Interviewer: The target is a polymerase nucleotidyl transferase domain-containing protein from the Terrabacteria group: MDPIVGDRLEEVAALCRAANIRRLDLFGSAALGTVDPETSDLDYVVDLGEYEPGVAMRYLRFAEALGTLFGRAVDLGTVPSIKDPTFKAEVDRTSRRIFGEQ

The starting antibody Fv, numbered sequentially along each chain, is: VH: EVQLQQSGAELVRPGASVKLSCTTSGFTITDSFLHWVKQRPEQGLEWIGRLTPLSGYTKYDPKFQGKATITVDTSSNTAYLHLSSLTSEDTAVYYCDGDIILESMDYWGPGTSVTVSS VL: DIVMTQSPSSLTVTTGEKVTMTCKSSQSLQRKFVLVNYLTWYQQKPGQSPKLLIYWASIRQSGVPDRFTGSGSGTDFTLSISGVQAEDLAVYYCQNTLGGPFTFGAGTKLELK

Structure prediction before any mutation:
Amino acid sequence: MDPIVGDRLEEVAALCRAANIRRLDLFGSAALGTVDPETSDLDYVVDLGEYEPGVAMRYLRFAEALGTLFGRAVDLGTVPSIKDPTFKAEVDRTSRRIFGEQ
Amino acid sequence: EVQLQQSGAELVRPGASVKLSCTTSGFTITDSFLHWVKQRPEQGLEWIGRLTPLSGYTKYDPKFQGKATITVDTSSNTAYLHLSSLTSEDTAVYYCDGDIILESMDYWGPGTSVTVSS
Amino acid sequence: DIVMTQSPSSLTVTTGEKVTMTCKSSQSLQRKFVLVNYLTWYQQKPGQSPKLLIYWASIRQSGVPDRFTGSGSGTDFTLSISGVQAEDLAVYYCQNTLGGPFTFGAGTKLELK
């Protein structure tokens, strides 16, 4: 796991608790420790837990806060959005749990 | 009542340093990301950097690295902006902006005027 | 750094007119899956601190009048004021809120004829 994320896991956990996130996974270059400091996006998959009314707003505000936390572009997929086989294979190959139960 | 309070105006000589403060009330500083913003007289806004108060982590615009240092004392809900090696280019108003985590709102302080006179 | 370019630098208008100003970013402010643009508009009246007007390119902050409209996506954004009023005389700034540095545009100054 790249230190750009690995050194900040306590802050990520605090944000996840505040947003009532069930699980958060990191994937791609940040998970592999190969982030280009100047250009790489941070790639996440989030499990929002219950899909109650207001979940869309919770997702959007969590995505914004996560991006602000790192001061970098973030791509934040949801568990249902992982349907494309090529994308799913990349997530499965590289993902690391950074918040929530294994 | 939510407020950010900023320290008073500074008149300083070139080459000196100054430390500005921003104190939150009505919310806990760790519930925000705290930004510092510079505005030179009759000029636009320049983002200096952001503090994550929970950890003390900071990120700066590269042009302010070496000029600005942002720190925090969470027990007093106070963030600081330290400016070093002052020149006339540092004459500006300095704002703190409390960007509330997971809310679509922010609060700005009234600004602190810094005048560097030769 | 993402460069934010605002135009025009100033506008002179009569009350009641519609005005439009633009903000262009050197990179897209939109992310995959998250269907918002990380672009914020501020209003700064003379002698005052900036005030958040519009976030996510198009969502008005609570208390902001309906005459203010944000639009655009990707790299091209617009702030429009329908029926400009005297209290709207200010400098308007856009800011990249996608990622750092969180740069501002140079501003558009709105003046009354």

Every structure and binding outcome here is a computational prediction, not a measurement.

The first design is heavy Y57P/L102I with light F33R/L35Y. What do the original residues touch, and what happens?

Designer: Heavy Y57 rests against target R8, and heavy L102 sits among helical target residues including L15, A18 and F62. Light F33 contacts target Y59, L76, G77 and F87, while light L35 has no consistent partner. Predicted affinity falls sharply, and no reliable complex emerges. Several packing residues change together, so the cause is unclear.

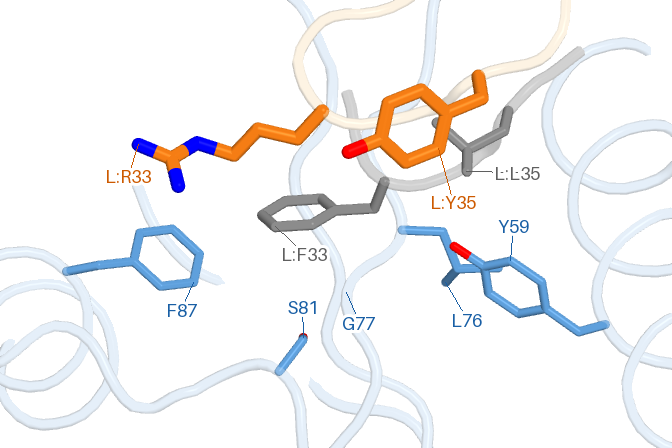
Light F33R/L35Y is laid onto the parent pose, with old side chains gray, new ones orange, and target Y59, L76, G77 and F87 blue. Here and below, any dashes link polar atoms that lie close in one sampled model; the discussion ignores those that don't recur across predictions.

Interviewer: What about heavy F33L/L54I/Y57I with light L98Y?

Designer: Heavy F33 covers target A65, T68 and L69, and heavy Y57 meets target R8. Heavy L54 and light L98 only graze target A14 and R72, respectively. There is a steep fall in predicted affinity, and the binding position becomes uncertain. Losing the aromatic rings may weaken the packing.

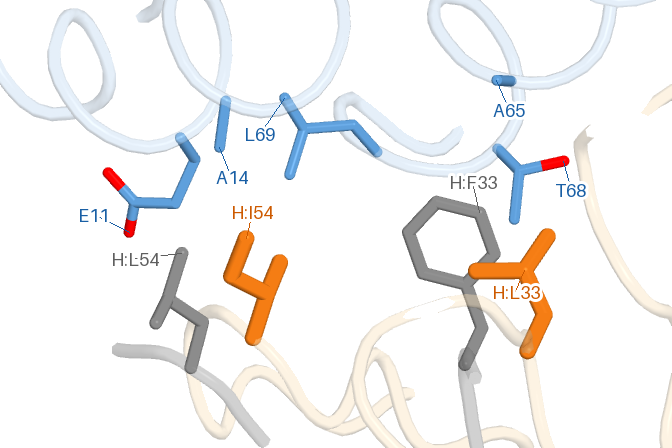
Heavy F33L/L54I is shown with target A14, A65, T68 and L69.

Interviewer: How does light K32R/L98N fare?

Designer: Light K32 lies against target D75 and hydrogen-bonds to it through its backbone, while light L98 brushes target R72. Predicted affinity rises, making this the parent sequence. Light R32 keeps those D75 contacts and also reaches target F87, whereas light N98 just skims target A73. A backbone bond between light G99 and target R72 replaces one between light G100 and target G71, and light Y38 bonds to the backbone of target L60. Either arginine's reach or the rearranged bonds could contribute.

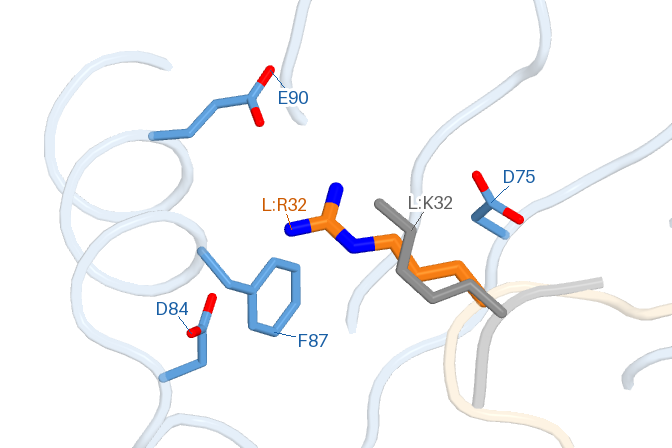
Light K32R is shown with target D75, D84, F87 and E90.

Interviewer: And heavy T52S/S55D?

Designer: Heavy T52 lightly touches target R8, E11 and L69, and heavy S55 hydrogen-bonds to E11. Predicted affinity falls. Heavy S52 remains peripheral, while heavy D55 loses the hydrogen bond and puts a negative charge beside target E11. With no compensating salt bridge, repulsion is a plausible cause.

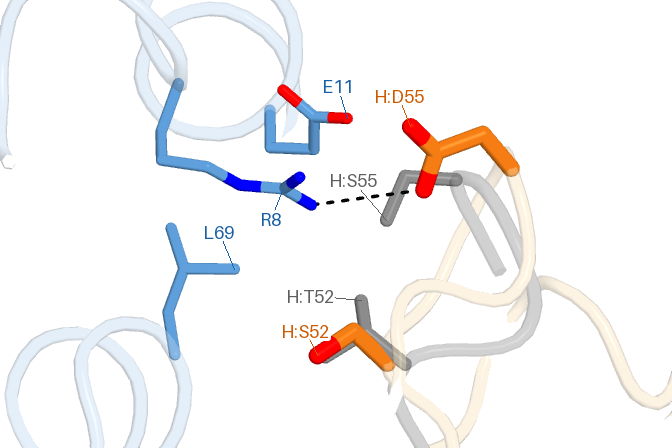
Heavy T52S/S55D is shown with target R8, E11 and L69.

Interviewer: What comes of heavy F33M/L102F?

Designer: Heavy F33 lies over target A65, T68 and L69, and heavy L102 nestles among target L15, A18, A19, R61 and F62. Predicted affinity falls a long way, leaving no dependable pose. Flexible methionine may substitute poorly for a flat ring, or the new phenylalanine may fit its site less well.

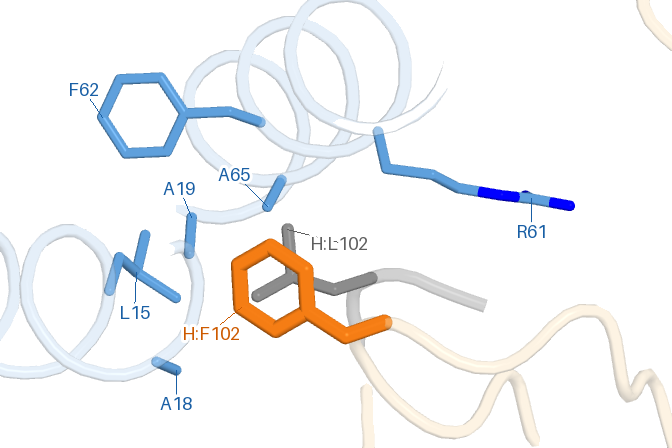
Heavy L102F is shown with target L15, A18, A19, R61 and F62.

Interviewer: Suppose the replacements are heavy Y57E and light F33M?

Designer: Heavy Y57 leans on target R8, and the light F33 ring meets target L76, G77 and F87. The fall in predicted affinity is large. Glutamate could in principle pair with arginine, but the complex is too uncertain to show that. Either lost ring might matter.

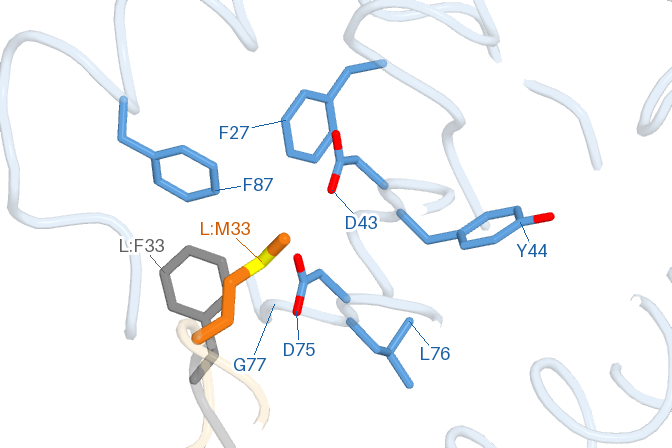
Light F33M is shown with target D75, L76, G77 and F87.

Interviewer: What about heavy Y57F with light G99L?

Designer: Heavy Y57 contacts target R8, and light G99 bonds backbone to backbone with target R72. Predicted affinity falls sharply. Heavy F57 still meets R8. Light L99 presses against target R72 and A73 but loses the backbone bond, and light G100 returns to target G71. Glycine may permit a loop shape that larger residues resist, though the missing tyrosine hydroxyl could also count.

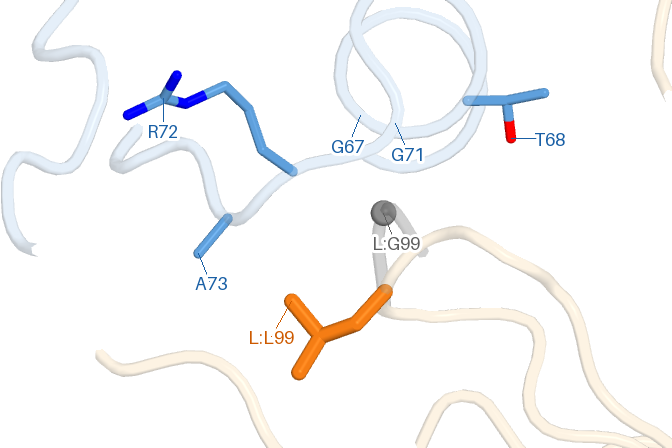
Light G99L is shown with target G71, R72 and A73.

Interviewer: And heavy Y57Q with light G99W?

Designer: The same contacts with target R8 and R72 are involved. Again predicted affinity falls steeply, this time without a trustworthy pose. Tryptophan may crowd a spot where the backbones approach closely, but its effect cannot be separated from glutamine's.

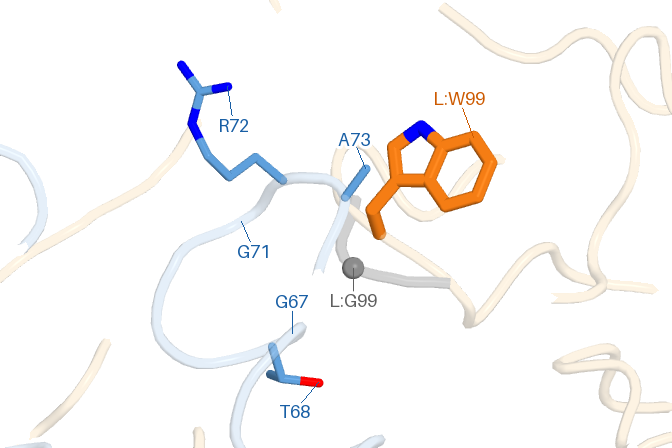
Light G99W is shown with target G71, R72 and A73.

Interviewer: How does heavy F33I/L54D do?

Designer: Heavy F33 sits on target A65, T68 and L69, while heavy L54 hardly reaches target A14. Predicted affinity falls heavily, and the antibody cannot be placed with confidence. Branched isoleucine may cover the helix poorly, and aspartate may be unwelcome near target E11.

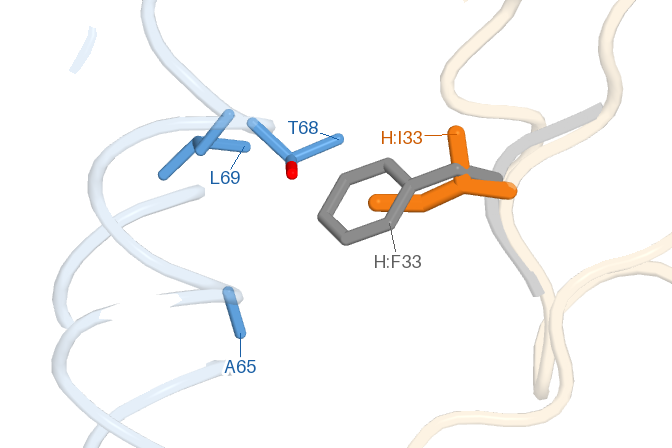
Heavy F33I is laid onto the parent pose beside target A65, T68 and L69.

Interviewer: What happens with heavy T52D/T58A?

Designer: Heavy T52 grazes target R8, E11 and L69, and heavy T58 makes no lasting target contact. This design brings a large fall in predicted affinity. There is no reliable structure to explain it, although a charge between acidic E11 and hydrophobic L69 could be costly.

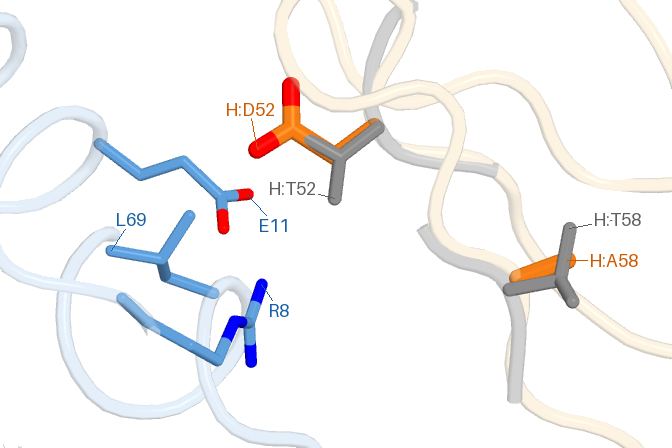
Heavy T52D/T58A is laid onto the parent pose beside target R8, E11 and L69.

Interviewer: And heavy L102F paired with light Y38T?

Designer: Heavy L102 occupies the patch around target L15 and F62. Light Y38 lies against target E64 and bonds to the backbone of target L60. Predicted affinity falls. Heavy F102 trades target L15 for A65, while light T38 loses the bond and scarcely reaches E64. Phenylalanine can apparently be accommodated, but its altered fit or threonine's short reach may weaken the interface.

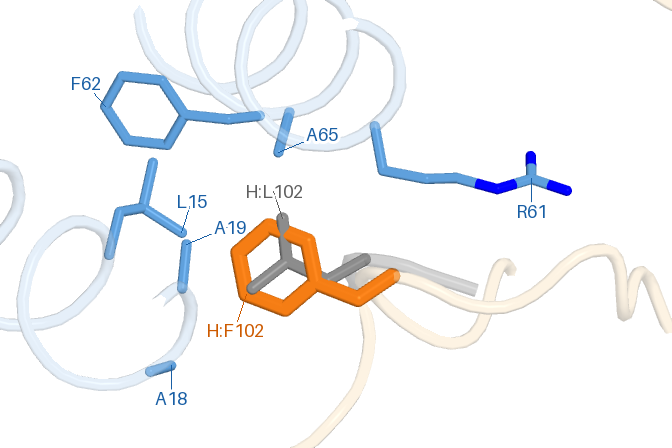
Heavy L102F is shown with target L15, R61, F62 and A65.

Interviewer: What about heavy L54R/S55D/E103Q with light Y38F?

Designer: Heavy L54 and E103 brush target A14 and R61, respectively. Heavy S55 bonds to target E11, and light Y38 contacts target L60 and E64. Predicted affinity rises, and all these replacements enter the parent sequence. Heavy R54 forms a salt bridge with target E11, and heavy D55 with target R8. Heavy Q103 stays marginal, and light F38 keeps its E64 packing without the hydrogen bond.

The bridges may outweigh the like charges nearby, target R17 for heavy R54 and target E11 for heavy D55. That could explain why S55D fares differently in this company, though no replacement is isolated.

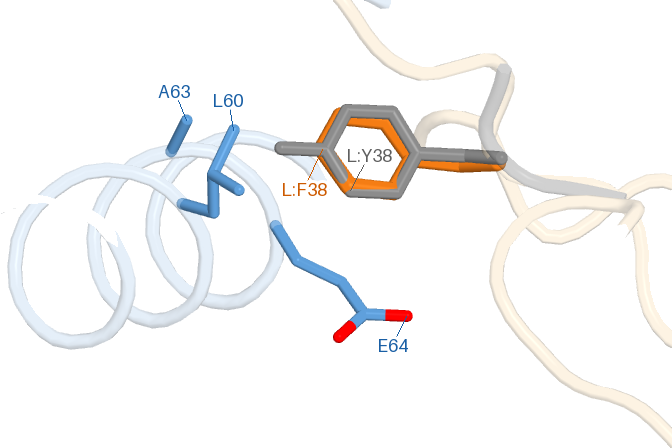
Light Y38F is shown with target L60, A63 and E64.

Interviewer: What does heavy R50Y with light V34R do?

Designer: Heavy R50 touches target T68 and bonds to its backbone, while light V34 only skims target Y59, L60 and A63. The result is a rise in predicted affinity, so this becomes the parent sequence. Heavy Y50 hydrogen-bonds with the target backbone at T68, L69 and G71, and light R34 settles against target Y59 and L60. Heavy T52 also gains a bond to target R8. A closer fit on either chain could be responsible.

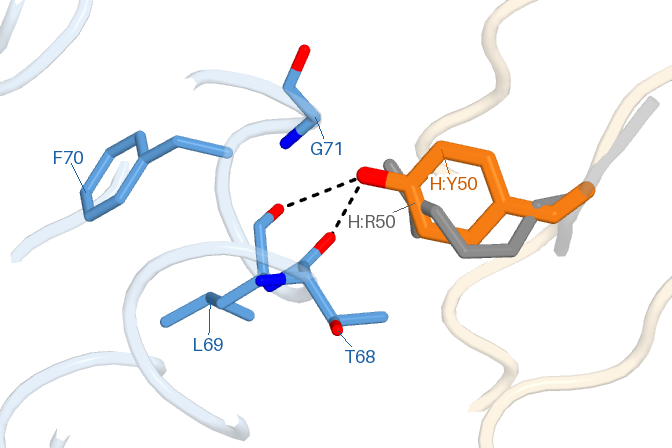
Heavy R50Y is shown with target T68, L69, F70 and G71.

Interviewer: How about light R32H/G99Q?

Designer: Light R32 contacts target D75 and F87, and light G99 bonds to the backbone of target R72. Predicted affinity falls sharply. The pose shifts, light H32 only grazes D75, and light Q99 touches R72 without the bond. Light F33 also loses its hold on target Y59 and F87, suggesting that the disruption spreads beyond the replaced residues.

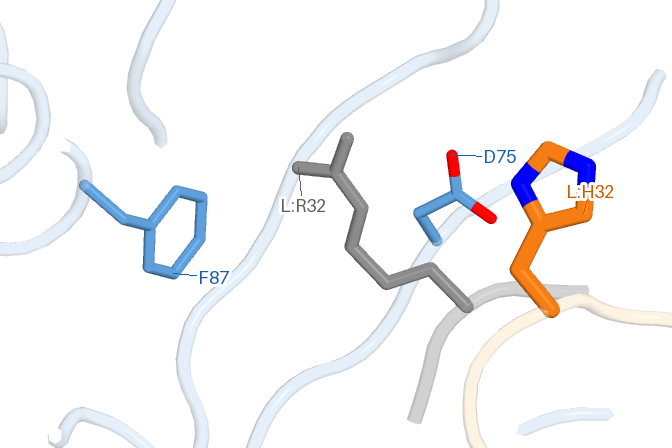
Light R32H is shown with target D75 and F87.

Interviewer: And heavy D55A/Y57D with light V36A/F38L?

Designer: Heavy D55 pairs with target R8, which heavy Y57 also touches. Light V36 meets target L60, and light F38 spans target L60, A63 and E64. Predicted affinity falls a long way. Heavy D57 takes over the R8 bridge but sits near target E11, which heavy A55 still touches and heavy R54 no longer bridges. Light A36 retains L60, while light L38 keeps only E64. Light R32 gains bridges to target D43 and D75, apparently too little to offset the losses.

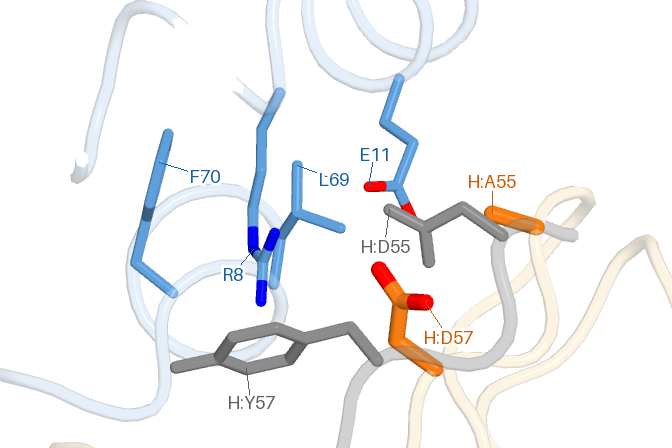
Heavy D55A/Y57D is shown with target R8, E11, L69 and F70.

Interviewer: Which design is best overall?

Designer: The one carrying heavy R50Y/L54R/S55D/E103Q and light K32R/V34R/Y38F/L98N. Its predicted affinity is far above that of the starting antibody, and its interface is modelled with confidence: VH: EVQLQQSGAELVRPGASVKLSCTTSGFTITDSFLHWVKQRPEQGLEWIGYLTPRDGYTKYDPKFQGKATITVDTSSNTAYLHLSSLTSEDTAVYYCDGDIILQSMDYWGPGTSVTVSS VL: DIVMTQSPSSLTVTTGEKVTMTCKSSQSLQRRFRLVNFLTWYQQKPGQSPKLLIYWASIRQSGVPDRFTGSGSGTDFTLSISGVQAEDLAVYYCQNTNGGPFTFGAGTKLELK

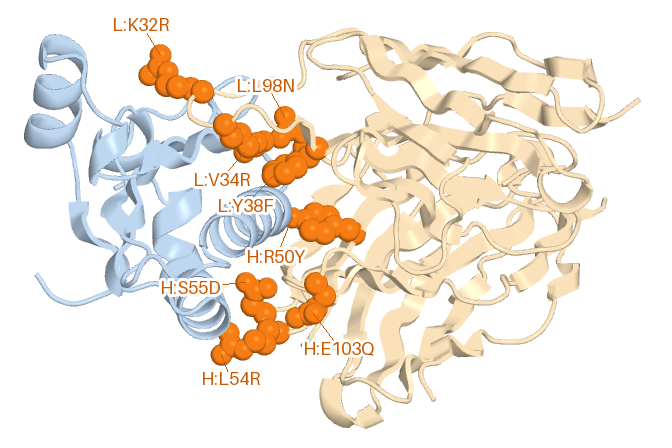
The whole final complex is shown with the target pale blue, the binder pale orange, and side chains that differ from the start as orange spheres.

Interviewer: What does this target want from a binder?

Designer: Because the replacements come in groups, preferences at single positions are inferences. Over the target's helices, the predictions favor aromatic rings at heavy F33, heavy Y57 and light F38, with leucine at heavy 102. Light W56 and F102 add packing there, though neither is varied. Heavy Y50 suits the target backbone from T68 to G71, and glycine at light 99 allows a backbone bond to target R72.

They also favor complementary charges, with heavy R54 and D55 facing target E11 and R8, and light R31 facing target D41 and D75. Long arginines at light 32 and 34 supply packing on either side of light F33, whose ring lies against target L76, G77 and F87.

The predictions argue against trading those rings for nonaromatic side chains, enlarging light 99, or placing an acid near target E11 without a positive partner for that glutamate.